# An antibody Fv against bacterial L-rhamnose mutarotase

The binder covers a largely helical surface of bacterial L-rhamnose mutarotase, where lysines and glutamates lie among aromatic and aliphatic side chains. All structures and effects on binding described here come from computation rather than experiment.

Target sequence: MGISSGVEPVYGPTNPSPEERHKTKVKRFGFIIGLVSEKEQYYRKLHSGTWPEVLERLKNSHIRNYSIYTAKLDGKKYLFSYWEYTGANYDTDMKAIAEDPVTKLWWEECLPCQIPLPNRKPEEHWMETEMVFLME

Starting Fv: VH: QVQLVQSGAEVKKPGASVKVSCKASGYTFTDYYMNWVRQAPGQGLEWMGLIDAEDGDTNYAQKLQGRVTMTTDTSTSTAYMELRSLRSDDTAVYYCARKDYSSPKTYWGQGTLVTVSS VL: DIQMTQSPSSLSASVGDRVTITCKASQNILFLLGWYQQKPGKAPKRLIYSADTLESGVPSRFSGSGSGTEFTLTISNLQPEDFATYYCQQKDPLPWTFGQGTKLEIK

Modelled complex:
């Protein structure tokens, strides 16, 4: 048995357990990453007219309601993102995105604008956040 | 079709200035940065800086700060790079280049040879 | 600022040879590296993006590998048209950072 850090998840009607979330058709993800301040204008230009082939690849991997937000916290800039997944095979759909040549070129434009957070998991680029409230 | 057409070759003396033009066509000029890159004879490519054609904001390579000015004329869809206080080691082919926000391509001008000799 | 260091600076080889060009980044740049070919009087032409992915129309005898700080361009079965100067570039919207180039000459 591991020792808890003192804050534990509380599940209920408007915060479904991980088991309940796995049973739904829609999976929801929230993420945070840092933003390079001098590249923010470029990042905004990129996302004002995201390449159609990038959008189509995301759609074909059953991603929807993908939105990205920016905020300044304690003098630093951040990006927050939210998206939903409605597919049947998550690993296959994510692999298809990662192998897509146009998506790789898109990431070449986006990744240099981003600052991965130090407290993220080692395998993460964006840091995944924990859902605490859901109202459909 | 995106095209970047640069002004012709120039010969300058040390201490002079040069202004290279890059006329753009085939896209909305104000939507993109214009980059400038140079290449001295027998040497590699050196990024000089960029200008945002929308608002004129610039970002220059630190080595060139104080000697370079990049501008645009949106009425003619033309970008300009001016390099002042020329030295013999500024002899190079100067390129304009545009990154594409709406596709994965980069477009290059044909290059402008600037020769600085006493 | 990130520095990109190529080796070797020049290389002599014969048609049919296999050659390897190395690029080192001063900092971790993940997979954000391109390889370019430049012939005299021409603008650079991209061969490889994202470290290992061939541009459309580039022959399969070109390959790229690496991540982080060390990257390799390999040309197998060298052809007469492959004699050129090769550059790596750290892919970044600003600044653009190139390696100093590797001149590949016919032996």

Numbering runs sequentially along each chain and follows no antibody scheme. Binder residues are marked heavy or light, and unmarked residues belong to the target.

In the starting model, heavy-chain residues meet Tyr42, Lys45, Trp51 and Glu109. The light chain lies along the helical stretch from Pro101 to Pro112 and also reaches Lys39.

## Round 1: light L33T and D52Y

With light L33T and D52Y, predicted binding is much weaker than for the starting design. Light Leu33 in CDR-L1 only grazes Glu108, and light Asp52 in CDR-L2 only grazes Lys104. The variant cannot be placed reliably on the target, a result these marginal contacts do not explain.

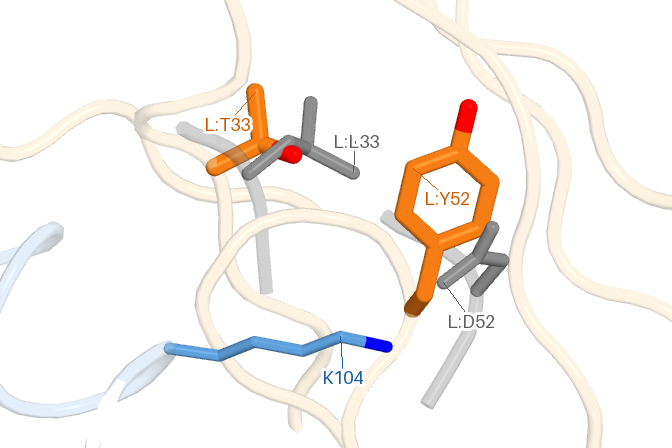
Light D52Y and L33T near Lys104, overlaid on the earlier pose, with old side chains in gray, new ones in orange and target residues in blue. These views use one predicted model apiece and draw its polar contacts as dashes; a bond that most other predictions lack is treated as absent in the text.

## Round 2: heavy Y33L and light L32K

Heavy Y33L with light L32K is strongly disfavored by the calculation. Heavy Tyr33 in CDR-H1 rests against Tyr42, while light Leu32 in CDR-L1 fits against Glu108, Leu111 and Pro112. No dependable binding mode emerges for the variant. Losing an aromatic pairing or putting a charge into a partly nonpolar patch could each be responsible.

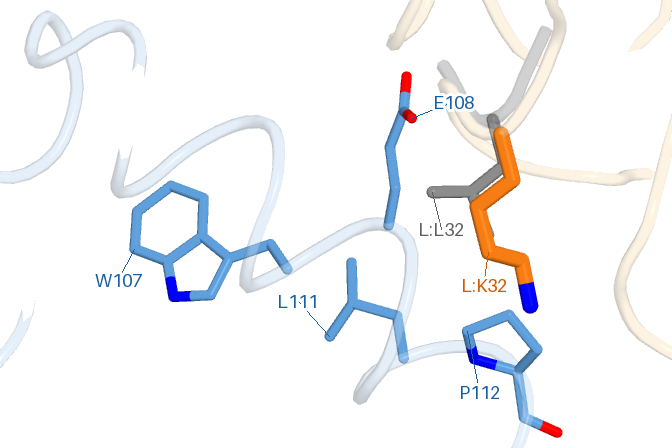
Light L32K overlaid on the earlier pose, with Trp107, Glu108, Leu111 and Pro112.

## Round 3: light S50D and D52T

Computed binding goes down sharply with light S50D and D52T, both in CDR-L2. Light Ser50 lies against Lys104 and hydrogen-bonds to Glu108 through both backbone and side chain, whereas light Asp52 is peripheral. The variant's placement is uncertain, but an aspartate beside Glu108 would plausibly replace a hydrogen bond with repulsion.

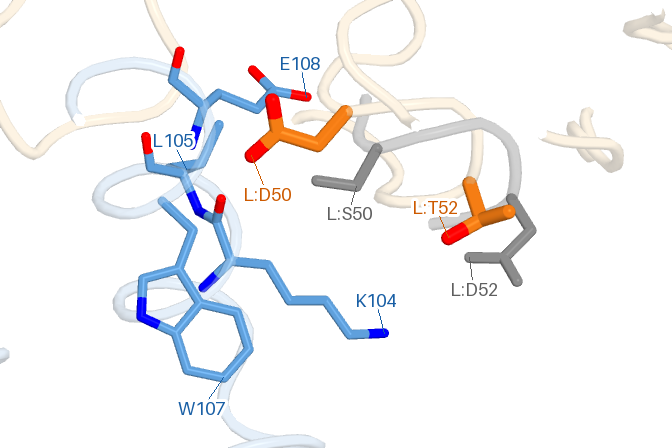
Light S50D and D52T overlaid on the earlier pose, with Lys104, Leu105, Trp107 and Glu108.

## Round 4: heavy Y101W, light P93V and L94I

Combining heavy Y101W with light P93V and L94I greatly reduces predicted binding. Heavy Tyr101 in CDR-H3 nestles against Tyr42, Lys45 and Leu46, and its backbone hydrogen-bonds to Trp51. In CDR-L3, light Pro93 contacts Tyr42 and Pro112, and light Leu94 skims Lys39. The modelled complex becomes unreliable, perhaps because the larger ring crowds its site or because CDR-L3 loses the proline's rigidity.

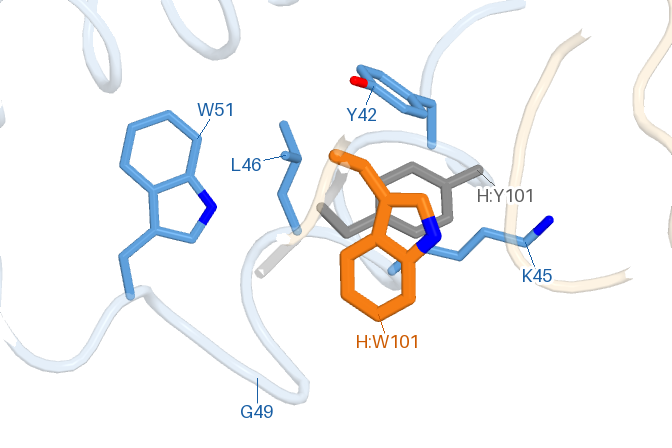
Heavy Y101W with Tyr42, Lys45, Leu46, Gly49 and Trp51.

## Round 5: heavy S102K and light L94F

Heavy S102K and light L94F make predicted binding much stronger, and this variant becomes the best design so far. Where the leucine only skims Lys39, light Phe94 lies against Lys39 and Tyr42 and forms a backbone hydrogen bond to Lys39. Neighboring light Pro93 gains contact with Glu109.

In CDR-H3, heavy Ser102 brushes Gly49, Trp51 and Pro52, and the lysine brushes only Trp51. The phenylalanine, whose flat ring suits a tyrosine and the hydrocarbon stem of a lysine, is the likelier contributor, though it is not tested alone.

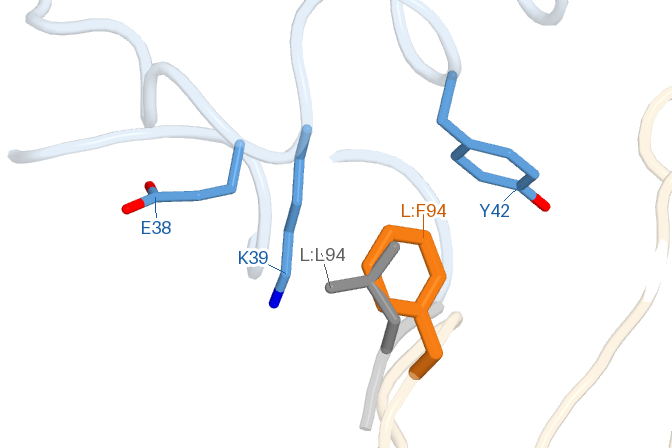
Light L94F with Glu38, Lys39 and Tyr42.

## Round 6: heavy K99P and S103R, light P93D

The calculation strongly disfavors heavy K99P and S103R with light P93D, relative to the round 5 design. In CDR-H3, heavy Lys99 forms a salt bridge with Glu109, and heavy Ser103 just reaches Trp51. Light Pro93 sits against Tyr42, Glu109 and Pro112. The variant has no well-defined position on the target. A likely reason is that Glu109 loses its positive partner while gaining an acidic neighbor.

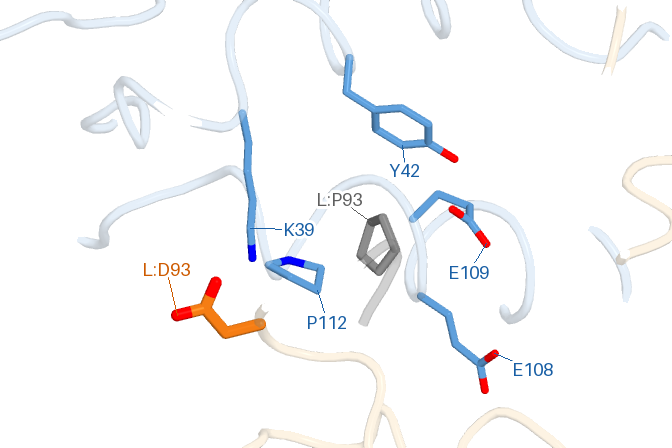
Light P93D overlaid on the earlier pose, with Lys39, Tyr42, Glu108, Glu109 and Pro112.

## Round 7: heavy D55W, light L32V and K91R

Predicted binding is reduced by heavy D55W with light L32V and K91R, so the round 5 design stays. Heavy Asp55 in CDR-H2 lies at the fringe of Lys45, and the tryptophan finds no consistent partner. The shorter light Val32 keeps Glu108 and Leu111 but loses Pro112.

In CDR-L3, light Arg91 adds a salt bridge to the lysine's existing contact with Glu108, and light Leu30 now meets Leu111. These gains appear insufficient to offset the losses.

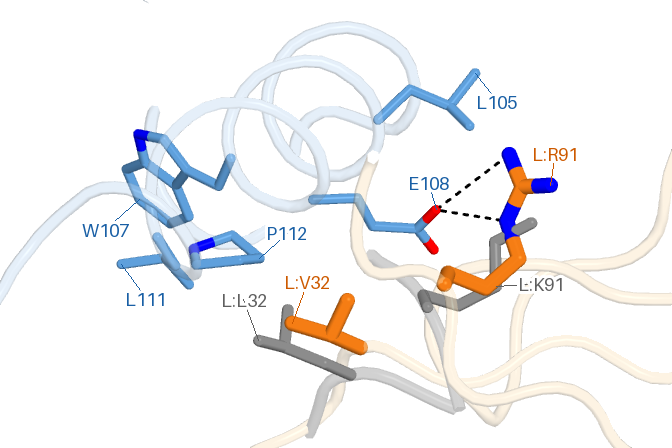
Light L32V and K91R with Leu105, Trp107, Glu108, Leu111 and Pro112.

## Round 8: heavy D100N, K102R and S103Q

With heavy D100N, K102R and S103Q, all in CDR-H3, computed binding goes up, and the changes are carried forward. Unlike the lysine, heavy Arg102 hydrogen-bonds to Ser48 and the backbone of Lys45 and lies against Gly49. Its guanidinium group, rich in hydrogen-bond donors, suits the oxygens at this helix end.

Heavy Asn100 loses the aspartate's faint contacts with Tyr42 and Trp51, and heavy Gln103 remains as marginal to Trp51 as the serine. Heavy Lys99 also settles against Glu109. The contacts point to the arginine, although removing the negative charge may help too.

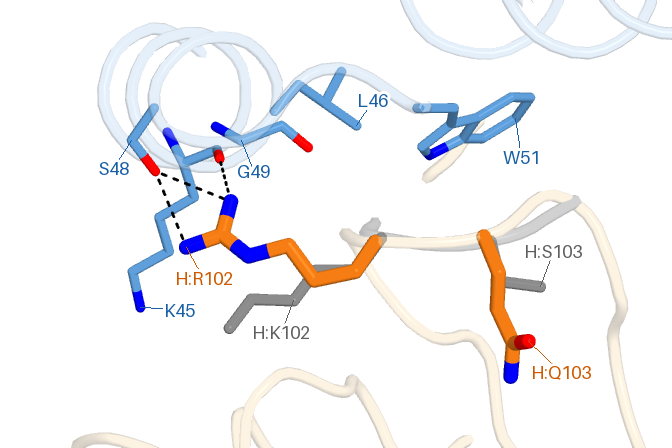
Heavy K102R and S103Q with Lys45, Leu46, Ser48, Gly49 and Trp51.

## Round 9: heavy Y33S and light D92E

Heavy Y33S with light D92E gives weaker predicted binding than the round 8 design. Heavy Ser33 cannot reach Tyr42 as the tyrosine does, and heavy Lys99 loses its close fit against Glu109. In CDR-L3, light Glu92 preserves the aspartate's salt bridge with Lys39 and its contact with Pro112. The missing aromatic ring is therefore the more probable cause.

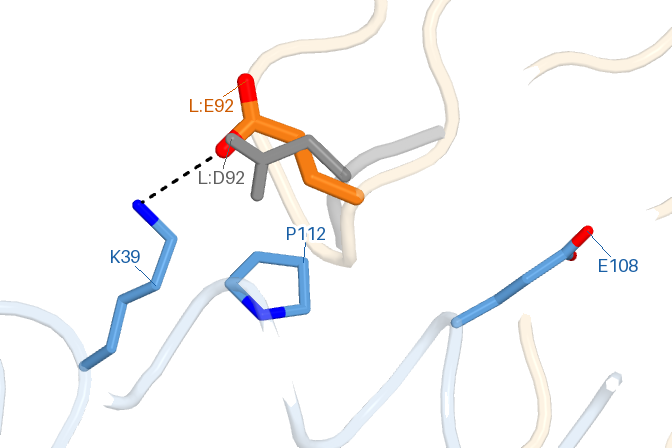
Light D92E with Lys39, Glu108 and Pro112.

## Round 10: light L30W and K91R

Light L30W and K91R improve predicted binding, giving a new best design so far. In CDR-L1, light Leu30 hardly reaches Leu111, whereas the broad tryptophan ring extends to Pro116 and His125. Light Arg91 again adds a salt bridge with Glu108, and framework residue light Tyr49 gains a hydrogen bond to the backbone of Pro101.

Both changes add contacts, so the credit cannot be divided. The same arginine appears in round 7, suggesting that its companions account for that round's decline.

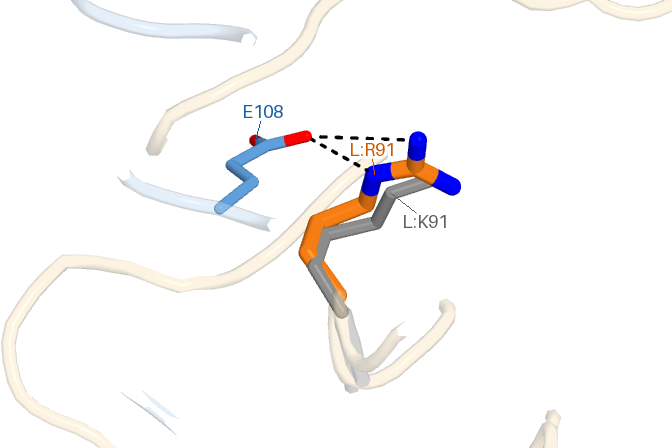
Light K91R with Glu108.

## Round 11: light L32D and F94W

After light L32D and F94W, computed binding falls far below that of the round 10 design. Light Leu32 contacts Glu108, Leu111 and Pro112, and light Phe94 engages Lys39 and Tyr42. The variant yields no trustworthy complex. Aspartate would bring a negative charge against a glutamate and nonpolar surface, and tryptophan may be too bulky for the phenylalanine's site.

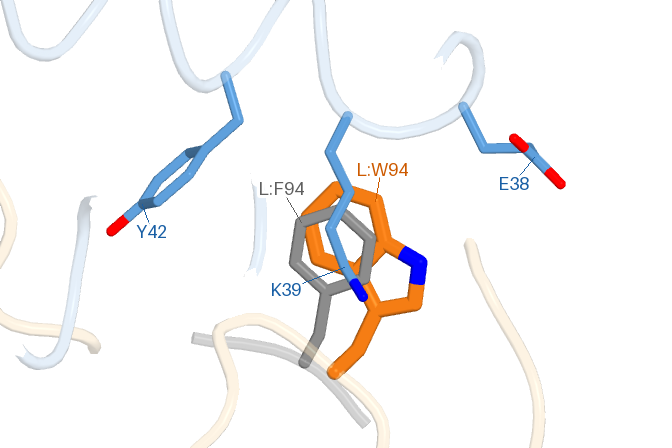
Light F94W with Glu38, Lys39 and Tyr42.

## Round 12: heavy R102S and light W30L

Heavy R102S and light W30L, which restore the starting residues, leave predicted binding much weaker. Heavy Ser102 forms a backbone hydrogen bond to Trp51 but gives up the arginine's contacts with Lys45, Ser48 and Gly49. Light Leu30 loses Pro116 and His125 without a lasting replacement.

The salt bridge from heavy Glu54 to Lys45 also disappears, as does the close fit of light Thr53 against Lys104. The result supports the arginine and tryptophan as a pair without separating them.

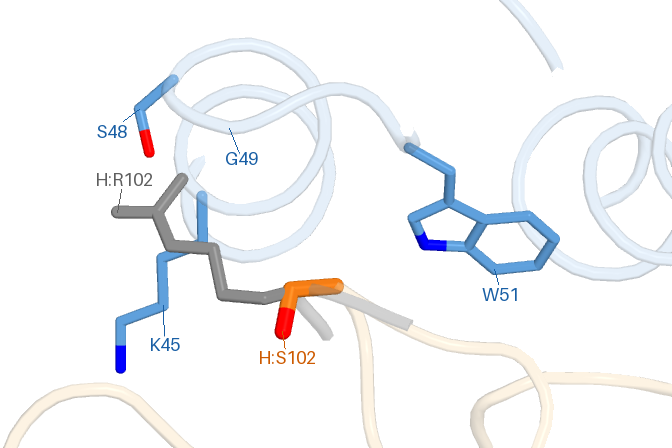
Heavy R102S with Lys45, Ser48, Gly49 and Trp51.

## Round 13: light S50T, R91K and F94L

Light S50T, R91K and F94L together are heavily disfavored by the calculation. Light Thr50 still touches Lys104 and Glu108 and keeps the backbone hydrogen bond, but lacks the serine's side-chain bond to Glu108. Light Lys91 stays against Glu108 without the salt bridge. Light Leu94 loses Tyr42 and the backbone bond, retaining only a glancing contact with Lys39.

Light Tyr49, Thr53 and Pro93 also lose interactions, so the decline probably reflects loosening across the light-chain interface.

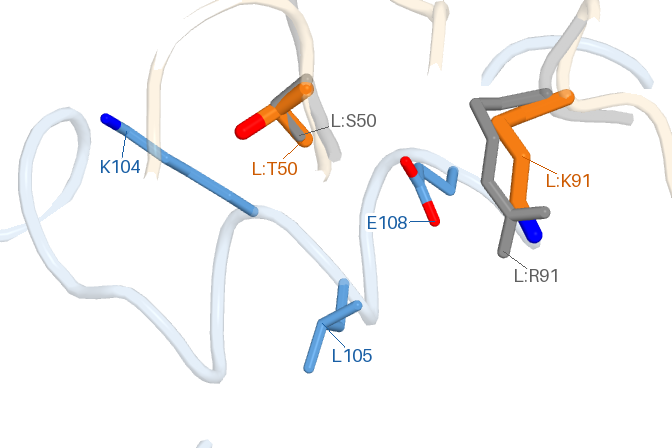
Light S50T and R91K with Lys104, Leu105 and Glu108.

## Round 14: heavy Y101G, light F31L and Y49P

Predicted binding is greatly reduced by heavy Y101G with light F31L and Y49P. Heavy Tyr101 contacts Tyr42, Lys45 and Trp51, light Phe31 in CDR-L1 covers Trp107 and Leu111, and light Tyr49 spans Pro101, Lys104 and Leu105. With all these rings removed, the Fv has no reliable placement. Lost nonpolar surface is a plausible cause, as is backbone disturbance by glycine or proline.

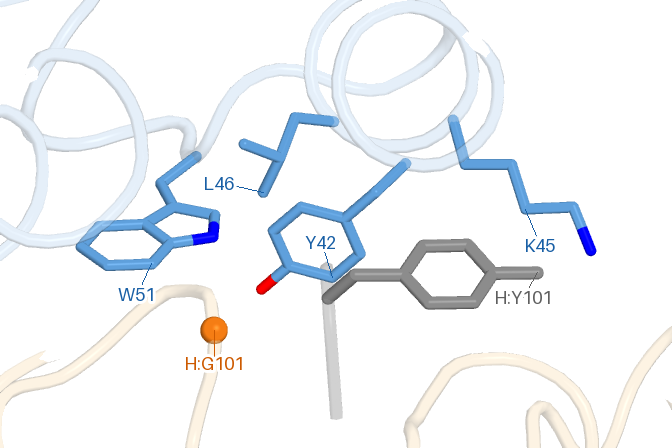
Heavy Y101G overlaid on the earlier pose, with Tyr42, Lys45, Leu46 and Trp51.

## The best design

The round 10 design is the best overall, carrying heavy D100N, S102R and S103Q and light L30W, K91R and L94F. Its interface is modelled with confidence, and its predicted binding is much stronger than that of the starting Fv.

Final Fv: VH: QVQLVQSGAEVKKPGASVKVSCKASGYTFTDYYMNWVRQAPGQGLEWMGLIDAEDGDTNYAQKLQGRVTMTTDTSTSTAYMELRSLRSDDTAVYYCARKNYRQPKTYWGQGTLVTVSS VL: DIQMTQSPSSLSASVGDRVTITCKASQNIWFLLGWYQQKPGKAPKRLIYSADTLESGVPSRFSGSGSGTEFTLTISNLQPEDFATYYCQQRDPFPWTFGQGTKLEIK

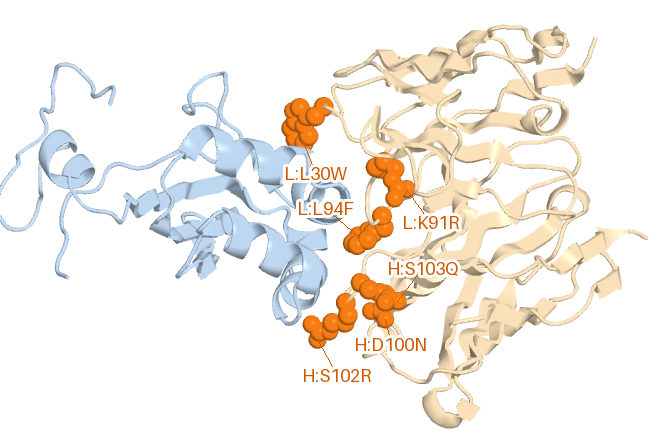
The final complex, with the target in pale blue, the binder in pale orange and side chains that differ from the start as orange spheres.

## What the predictions favor on this target

The predictions favor aromatic rings around Tyr42, supplied by heavy Tyr33, heavy Tyr101 and light Phe94, with light Pro93 alongside. Light Tyr49, Phe31 and Leu32 and heavy Pro104 cover the nonpolar surface of the opposite helical stretch, and light Trp30 extends coverage to Pro116 and His125.

The favored polar residues complement the target. Heavy Asp52, Glu54 and Asp55 pair with Lys45, light Asp92 with Lys39, heavy Lys99 with Glu109, and light Arg91 with Glu108. Small light Ser50 also hydrogen-bonds to Glu108, and heavy Arg102 reaches Ser48 and the backbone of Lys45.

Because every round combines changes, advice on single positions remains an inference. The calculations argue against acidic residues facing Glu108 or Glu109, charged or shorter replacements for light Leu32, removal of the interface aromatics, and enlarging heavy Tyr101 or light Phe94 to tryptophan.